Biochemist: The target is the ethyl tert-butyl ether degradation protein EthD, from Actinomycetes.

Target sequence: MPTKITAIFENPKSPEAFEAGHHEQIALAKKIPGVQRIESAKVWPKEDGSATPAYRVLDMYFTDYDAASRAVTTEEASAFVAKVFELATGGVRLLFTDVEEV

Starting minibinder sequence: SEELRRARELVRQIKEVAEEILRMPGVSRGERMIARMILIFADYFTRNMEEMSREGEGFSNEILEALLEELREIRAAAQ

Backbone model:
């Protein structure tokens, strides 16, 4: 079963600072062994400019549970996770999910 | 420094709770994976602690406290 690791970022203290570091975050994600595809999606802003329930969603796809499990044990994953927490000044949620065909 | 001493203590507690979670039968597969990832990150942080603790406001004891609280919530829910 294809497996996905999702990072859901809450609104950071400084969106500018987040975006400045985001390129490095993606570069680190690309180094994680077994990662197949990376999607980074910015949440649509509200028309009145008020805070959204999330700021950005980062998805990383793996062949299966075993591939994702091996990936999180690597130095590359640790460097990526360090960057995730550095940028997540408003908080982050991490999810490990099975990707079902629909 | 005091900040470094607190970081060491937080990492110690993070590792302790994460290892406890890994032994619990009541945690989900995803929660177990989160605990494993955090435990491995804690080892990485320990090796780089002085440098990471001094670098910018992006990585601070606030973040370590948040990680510990997340682990405690997982543990509490599984009991």
């Amino acid at each position: 079963m294809p497996t996905k690791i999702t990072a859901i970022f809450e609104n950071p203290k400084s969106p500018e600072a987040f975006e400045a570091g985001h390129h490095e975050q993606i570069a680190l994600a690309k180094k994680i062994p077994g990662v197949q595809r990376i999607e980074s999606a910015k949440v649509w802003p509200k028309e009145d400019g008020s805070a959204t329930p999330a700021y950005r969603v980062l998805d990383m796809y793996f062949t299966d549970y075993d591939a994702a499990s091996r990936a999180v044990t690597t130095e590359e994953a640790s460097a990526f996770v360090a960057k995730v927490f550095e940028l997540a000044t408003g908080g982050v949620r991490l999810l490990f999910t099975d990707v079902e065909e629909v | 420094s005091e900040e470094l001493r607190r970081a060491r203590e937080l990492v110690r507690q993070i590792k302790e709770v994460a290892e406890e979670i890994l032994r619990m039968p009541g945690v989900s597969r995803g929660e177990r994976m989160i605990a494993r990832m955090i435990l491995i990150f804690a080892d990485y942080f320990t090796r780089n602690m002085e440098e990471m603790s001094r670098e910018g406001e992006g990585f601070s004891n606030e973040i370590l406290e948040a990680l510990l609280e997340e682990l405690r919530e997982i543990r509490a829910a599984a009991q």

Structural biologist: Every structure and binding outcome here is a prediction from modelled complexes, not a measurement.

Biochemist: The binder's Gly30, in helix 2, makes no steady contact. Would G30F hurt how it sticks to the target?

Structural biologist: Yes, it's predicted to hurt, so the starting design remains the current lead. The binder can no longer be placed reliably, perhaps because there is too little room for a ring here.

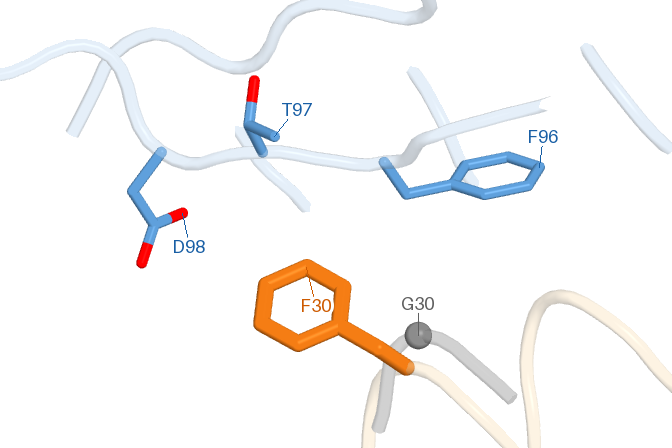
G30F near target Phe96, Thr97 and Asp98, with the old residue gray, the new one orange and target residues blue. These views use one predicted model apiece and draw its polar contacts as dashes; only those that persist from model to model count as bonds in the text.

Biochemist: Binder Met33 rests against target Tyr65, Ser69 and Phe96, Ile40 meets target Thr73, and Gly58, in a loop, grazes target Phe85 and Glu86. With M33F/I40L/G58E, would binding remain the same?

Structural biologist: No, it is expected to decrease, and the current lead stays. The modelled arrangement is too uncertain to blame any one mutation.

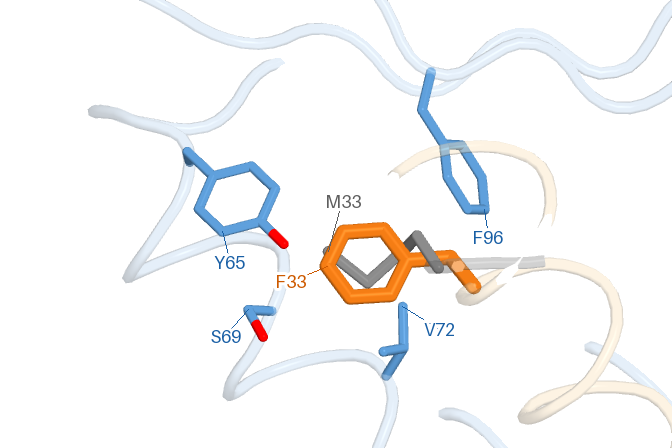
M33F with target Tyr65, Ser69, Val72 and Phe96.

Biochemist: Phe59, in that binder loop, lies against target Phe85. Does F59P loosen the binder's hold?

Structural biologist: No, the predicted hold becomes far firmer, making this the current lead. Pro59 still meets Phe85, and the backbone of binder Gly58 gains a hydrogen bond to target Glu86. Binder Tyr44 and Ile63 also pick up target Glu75 and Thr89, respectively. Proline restricts the backbone, which may set the loop in a shape that suits this surface.

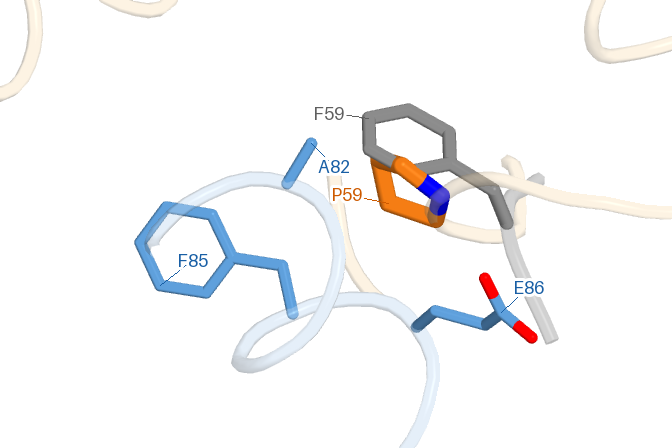
F59P beside target Ala82, Phe85 and Glu86.

Biochemist: Binder Ile34 touches target Phe96, the loop's Glu57 skims target Glu86, and Ile63 in helix 3 contacts target Phe85 and Thr89. Does I34F/E57R/I63L improve complementarity?

Structural biologist: Yes, predicted binding improves, and all three join the current lead. Phe34 spans target Leu94 and Phe96, Arg57 still only skims Glu86, and Leu63 keeps Phe85 but loses Thr89. Binder Met33 adds target Val72, and binder Ile38 adds Phe85. Broader hydrophobic coverage may explain the gain, though no mutation can take sole credit.

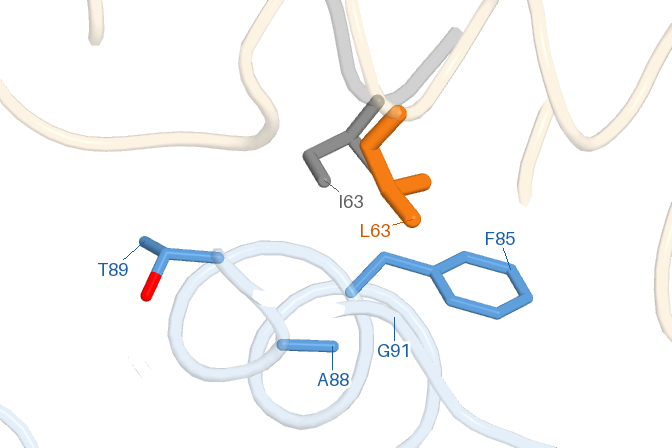
I63L with target Phe85, Ala88, Thr89 and Gly91.

Biochemist: Binder Met33 now nestles among target Tyr65, Ser69, Val72 and Phe96. If we make M33W, do we lose affinity?

Structural biologist: Yes, computed affinity falls, so methionine stays. Tryptophan keeps those partners and adds a hydrogen bond to Tyr65. However, binder Arg36 loses its hydrogen bond to Ser69, and binder Met37 loses Val72 and Phe96. The rigid, bulky ring probably displaces neighbours that flexible methionine accommodates.

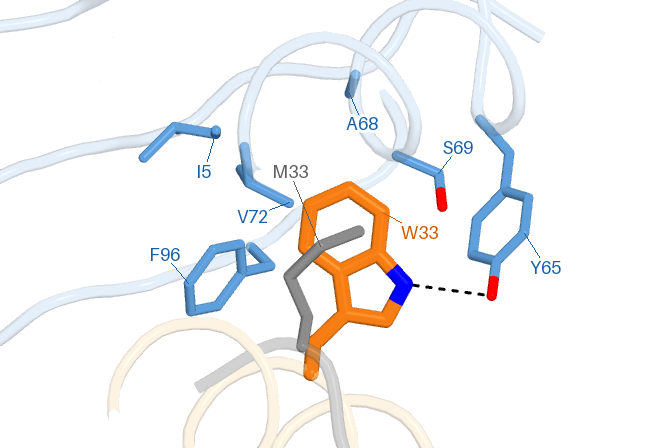
M33W among target Ile5, Tyr65, Ala68, Ser69, Val72 and Phe96.

Biochemist: The backbone of binder Gly58 hydrogen-bonds to target Glu86. Suppose G58L were introduced. What would happen to binding?

Structural biologist: Little change is predicted, and the current lead stands. Leu58 has no lasting contact, but binder Arg57 settles against Glu86, possibly offsetting the lost bond.

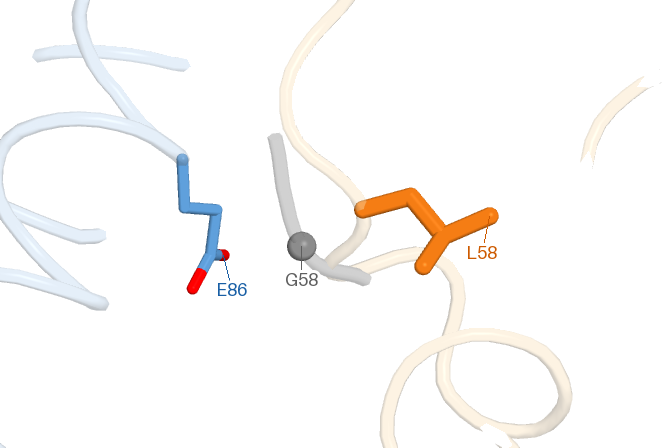
G58L near target Glu86.

Biochemist: Phe41, in binder helix 2, covers Val81, Ala82 and Phe85 on a target helix. Would F41I hurt binding?

Structural biologist: Yes, it's predicted to hurt badly, so Phe41 stays. Isoleucine keeps those partners and adds target Ser78, while binder Phe45 reaches Ala82 and Phe85, and binder Arg57 meets target Glu86. These contacts don't explain the loss. Isoleucine branches close to the backbone, which might sit awkwardly here.

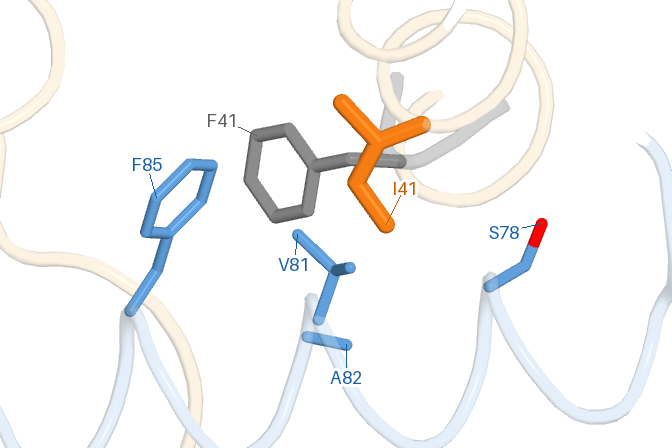
F41I facing target Ser78, Val81, Ala82 and Phe85.

Biochemist: Binder Gly30 brushes target Phe96, Phe34 covers target Leu94 and Phe96, and Arg57 hardly reaches target Glu86. If G30N/F34V/R57M were the only difference from the current lead, would binding remain the same?

Structural biologist: No, it is predicted to drop sharply, and the variant is set aside. Asn30 hydrogen-bonds to the Phe96 backbone and Met57 remains marginal, but Val34 loses Leu94, and binder Arg36 loses its bond to target Ser69. Reduced hydrophobic coverage is one plausible cause, though the three effects can't be separated.

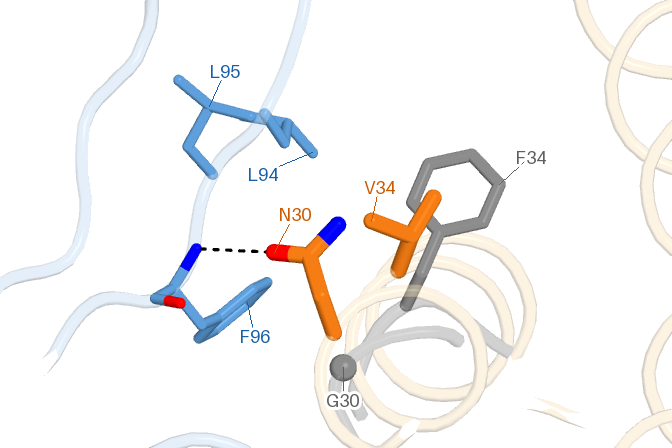
F34V and G30N beside target Leu94, Leu95 and Phe96.

Biochemist: Does F41G, removing the binder's ring from target Val81, Ala82 and Phe85, reduce its hold?

Structural biologist: No, the modelled hold is about the same, and the current lead is kept. Gly41 only grazes target Ser78, Val81 and Ala82. Binder Arg36 and Gly58 lose their hydrogen bonds, but binder Arg36, Met37 and Ile40 gain target Val72, Ile5 and Val81, respectively. Neighbours may compensate for an empty space more easily than for isoleucine's shape.

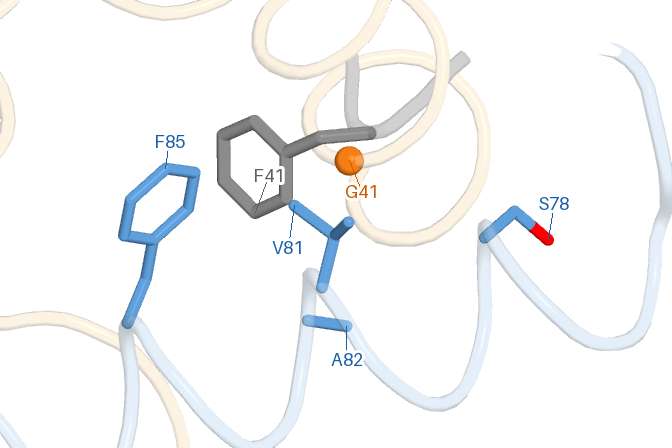
F41G opposite target Ser78, Val81, Ala82 and Phe85.

Biochemist: In binder helix 2, Arg29 touches target Tyr65 and forms a salt bridge with target Asp98, Phe34 covers target Leu94 and Phe96, and Arg47 pairs with target Glu75. Does R29L/F34W/R47Q improve the fit?

Structural biologist: No, predicted binding is far worse, so none is kept. Leu29 retains only Tyr65, Gln47 has no steady partner, and Trp34 keeps Leu94 but trades Phe96 for target Phe85. Losing both salt bridges probably matters, though the shifted ring could also contribute.

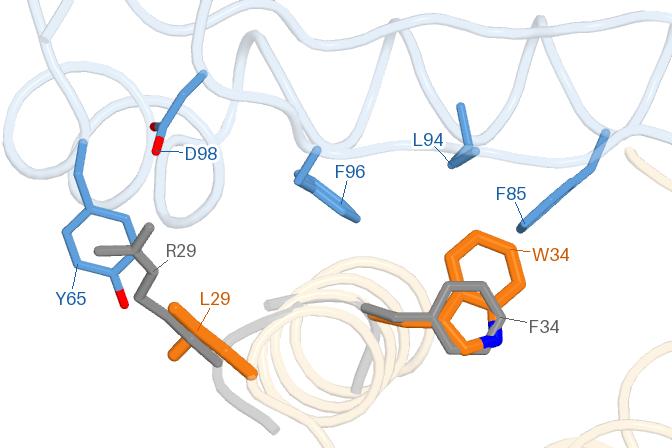
F34W and R29L with target Tyr65, Phe85, Leu94, Phe96 and Asp98.

Biochemist: Binder Pro59 sits on target Phe85. If we make P59F, do we lose affinity?

Structural biologist: Yes, predicted affinity falls steeply, so proline stays. Phenylalanine still reaches Phe85, but the bond from binder Gly58 to target Glu86 disappears. That supports the idea that proline shapes the loop.

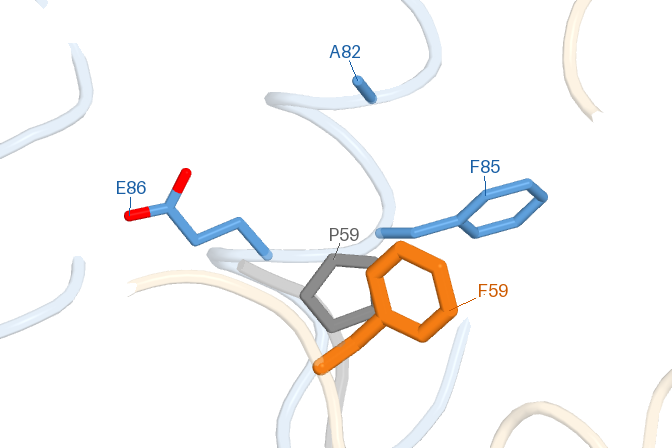
P59F beside target Ala82, Phe85 and Glu86.

Biochemist: Tyr44, in binder helix 2, lies across target Glu75, Ser78, Ala79 and Ala82. What would Y44L do to binding?

Structural biologist: It is expected to weaken, leaving the current lead in place. Leucine reaches only Ser78, and seems too short to cover the stretch of helix that tyrosine's flat ring spans.

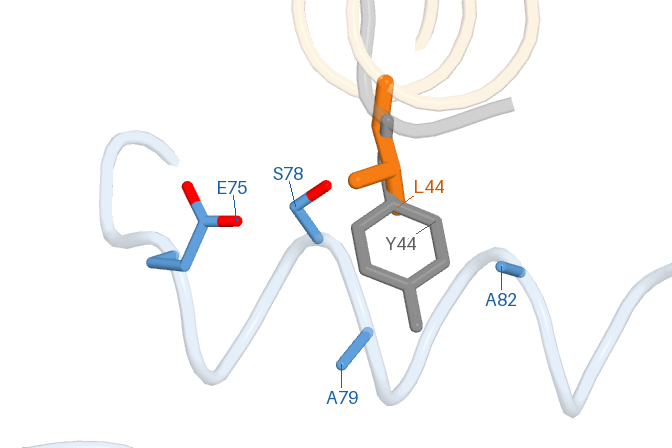
Y44L against target Glu75, Ser78, Ala79 and Ala82.

Biochemist: Binder Tyr44 covers that stretch, Arg29 engages target Tyr65 and Asp98, and Met33 meets target Tyr65, Ser69, Val72 and Phe96. Would R29V/M33H/Y44N hurt how the binder sticks?

Structural biologist: Yes, it's predicted to hurt greatly, and the variant is dropped. No dependable binding arrangement emerges, so the new contacts are unknown. Giving up a charge and two packing side chains together may simply remove too much.

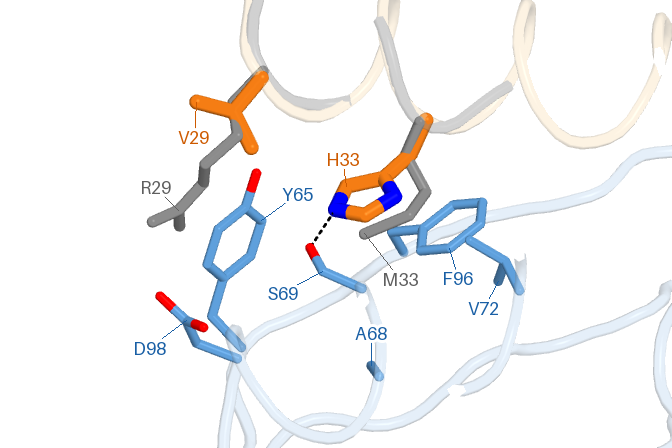
M33H and R29V with target Tyr65, Ala68, Ser69, Val72, Phe96 and Asp98.

Biochemist: If P59E alone replaced the binder proline resting on target Phe85, would binding remain the same?

Structural biologist: No, a large decrease is predicted, so Pro59 is retained. Glu59 makes no stable contact, and binder Gly58 again loses its bond to target Glu86. Glutamate likely supplies neither the backbone restraint nor a nonpolar face for Phe85.

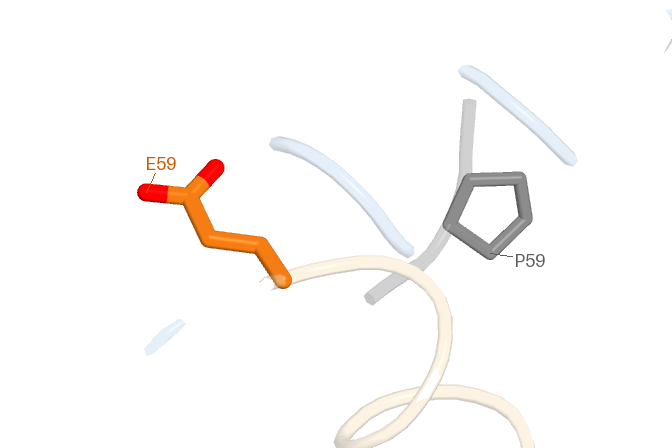
P59E, with the old binder laid onto the new pose and no target residue close enough to draw.

Biochemist: Binder Gly30 only just reaches target Phe96. Does G30A reduce the hold?

Structural biologist: No, the predicted hold is essentially unaffected, and the current lead stays. Alanine touches Phe96 just as lightly. There appears to be space for a methyl group, though not for phenylalanine's ring.

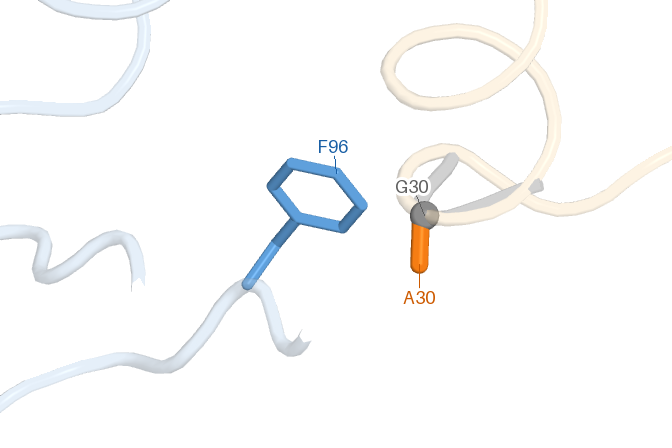
G30A next to target Phe96.

Biochemist: Binder Ile38 and Leu63 both contact target Phe85, while Tyr44 spans target Glu75, Ser78, Ala79 and Ala82. Does I38L/Y44N/L63Y improve complementarity?

Structural biologist: No, modelled binding worsens, and these aren't carried forward. Leu38 and Tyr63 keep Phe85, and Tyr63 adds target Ala88. Asn44 hydrogen-bonds to Glu75 and Ser78 but packs only against Ser78. As with Y44L, lost ring coverage may be the cost, although the other mutations could share the blame.

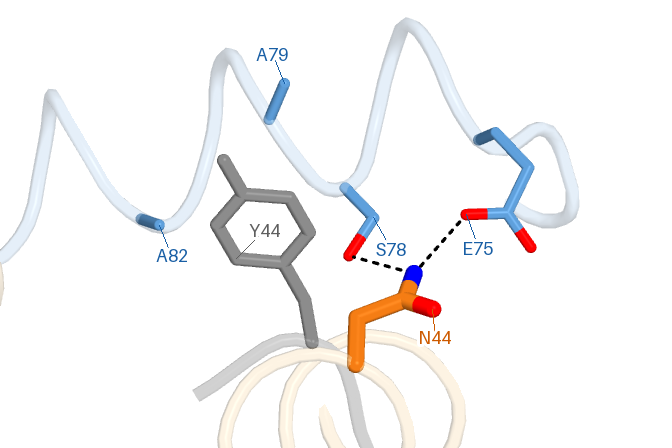
Y44N with target Glu75, Ser78, Ala79 and Ala82.

Biochemist: Glu62, in binder helix 3, forms a salt bridge with Lys13 in a target loop. Do we lose affinity with E62Q?

Structural biologist: No, predicted affinity is roughly kept, and the current lead is unchanged. Glutamine hydrogen-bonds to Lys13, so a neutral polar partner seems sufficient.

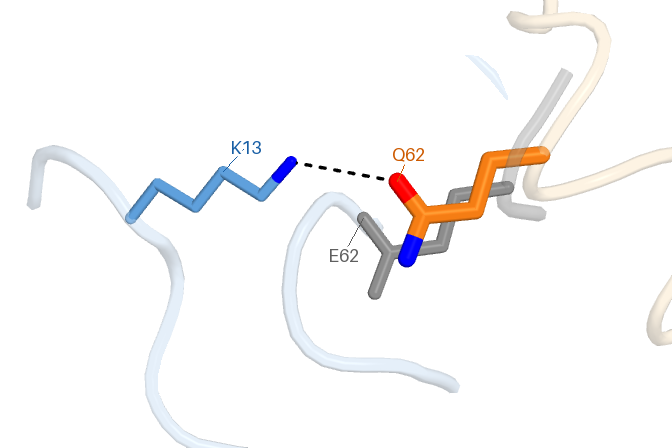
E62Q beside target Lys13.

Biochemist: In the current lead, Ile40 in helix 2 leans on target Ser78. Suppose I40P were introduced. What would happen?

Structural biologist: Binding is predicted to improve, and this becomes the current lead. Pro40 rests on target Thr73, and the backbones of binder Pro40 and Phe41 hydrogen-bond to Ser78. Binder Arg36 gains target Val72 and a bond to the backbone of target Ser69, while binder Met37 loses target Phe96. Proline usually disrupts helices, but here a local distortion may make backbone groups available to Ser78.

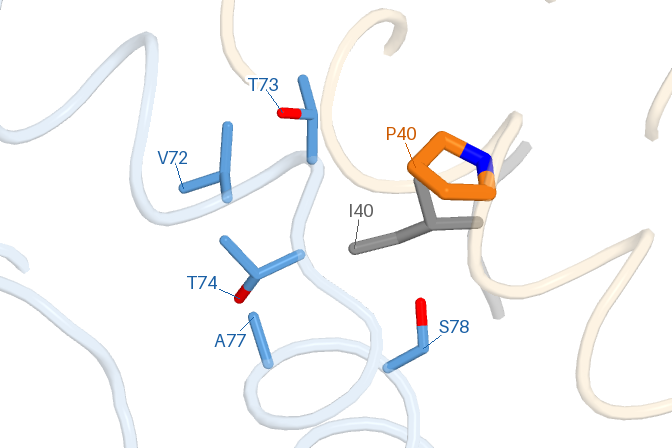
I40P among target Val72, Thr73, Thr74, Ala77 and Ser78.

Biochemist: Which design ranks best overall?

Structural biologist: The one carrying I34F/I40P/E57R/F59P/I63L. It is predicted to bind far better than the start, and its interface is modelled with confidence.

Final sequence: SEELRRARELVRQIKEVAEEILRMPGVSRGERMFARMILPFADYFTRNMEEMSREGRGPSNELLEALLEELREIRAAAQ

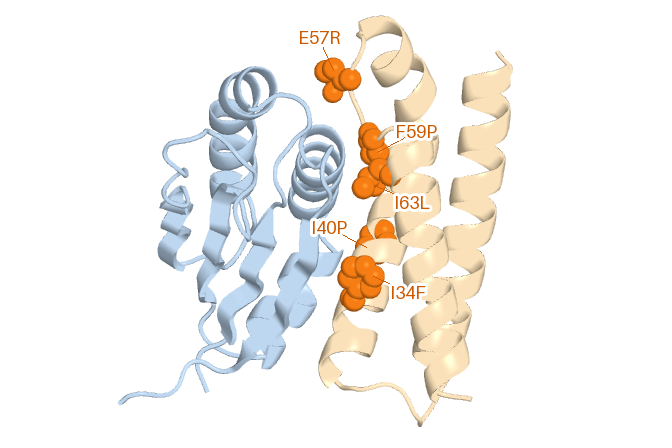
The whole final complex, with the target pale blue, the binder pale orange and side chains that differ from the start as orange spheres.

Biochemist: What does this target want from a binder?

Structural biologist: The predictions favor a hydrophobic face on binder helix 2: flexible Met33 between target Tyr65 and Phe96, Met37 against target Val72, Val81 and Leu94, and Tyr44's broad ring along target Glu75 to Ala82. They also lean toward binder Phe34 over target Leu94 and Phe96, and arginines at 29 and 47, though those change only in combinations. Of the two arginines, only Arg47 keeps its salt bridge in the final model, with target Glu75.

Backbone shape seems to matter too. Proline is favored at binder position 40, near target Thr73 and Ser78, and strongly at 59, where it joins binder Ile38, Phe41, Leu63 and Leu67 around target Phe85. Binder Arg36 supplies hydrogen bonds to target Ser69, while the charge at binder position 62 looks dispensable.

On the binder, the predictions argue against a large ring at 30, tryptophan at 33, shorter side chains at 44, replacing Pro59, and isoleucine at 41, even though glycine is tolerated there. An added hydrogen bond is no guarantee of better predicted binding when the surrounding packing suffers.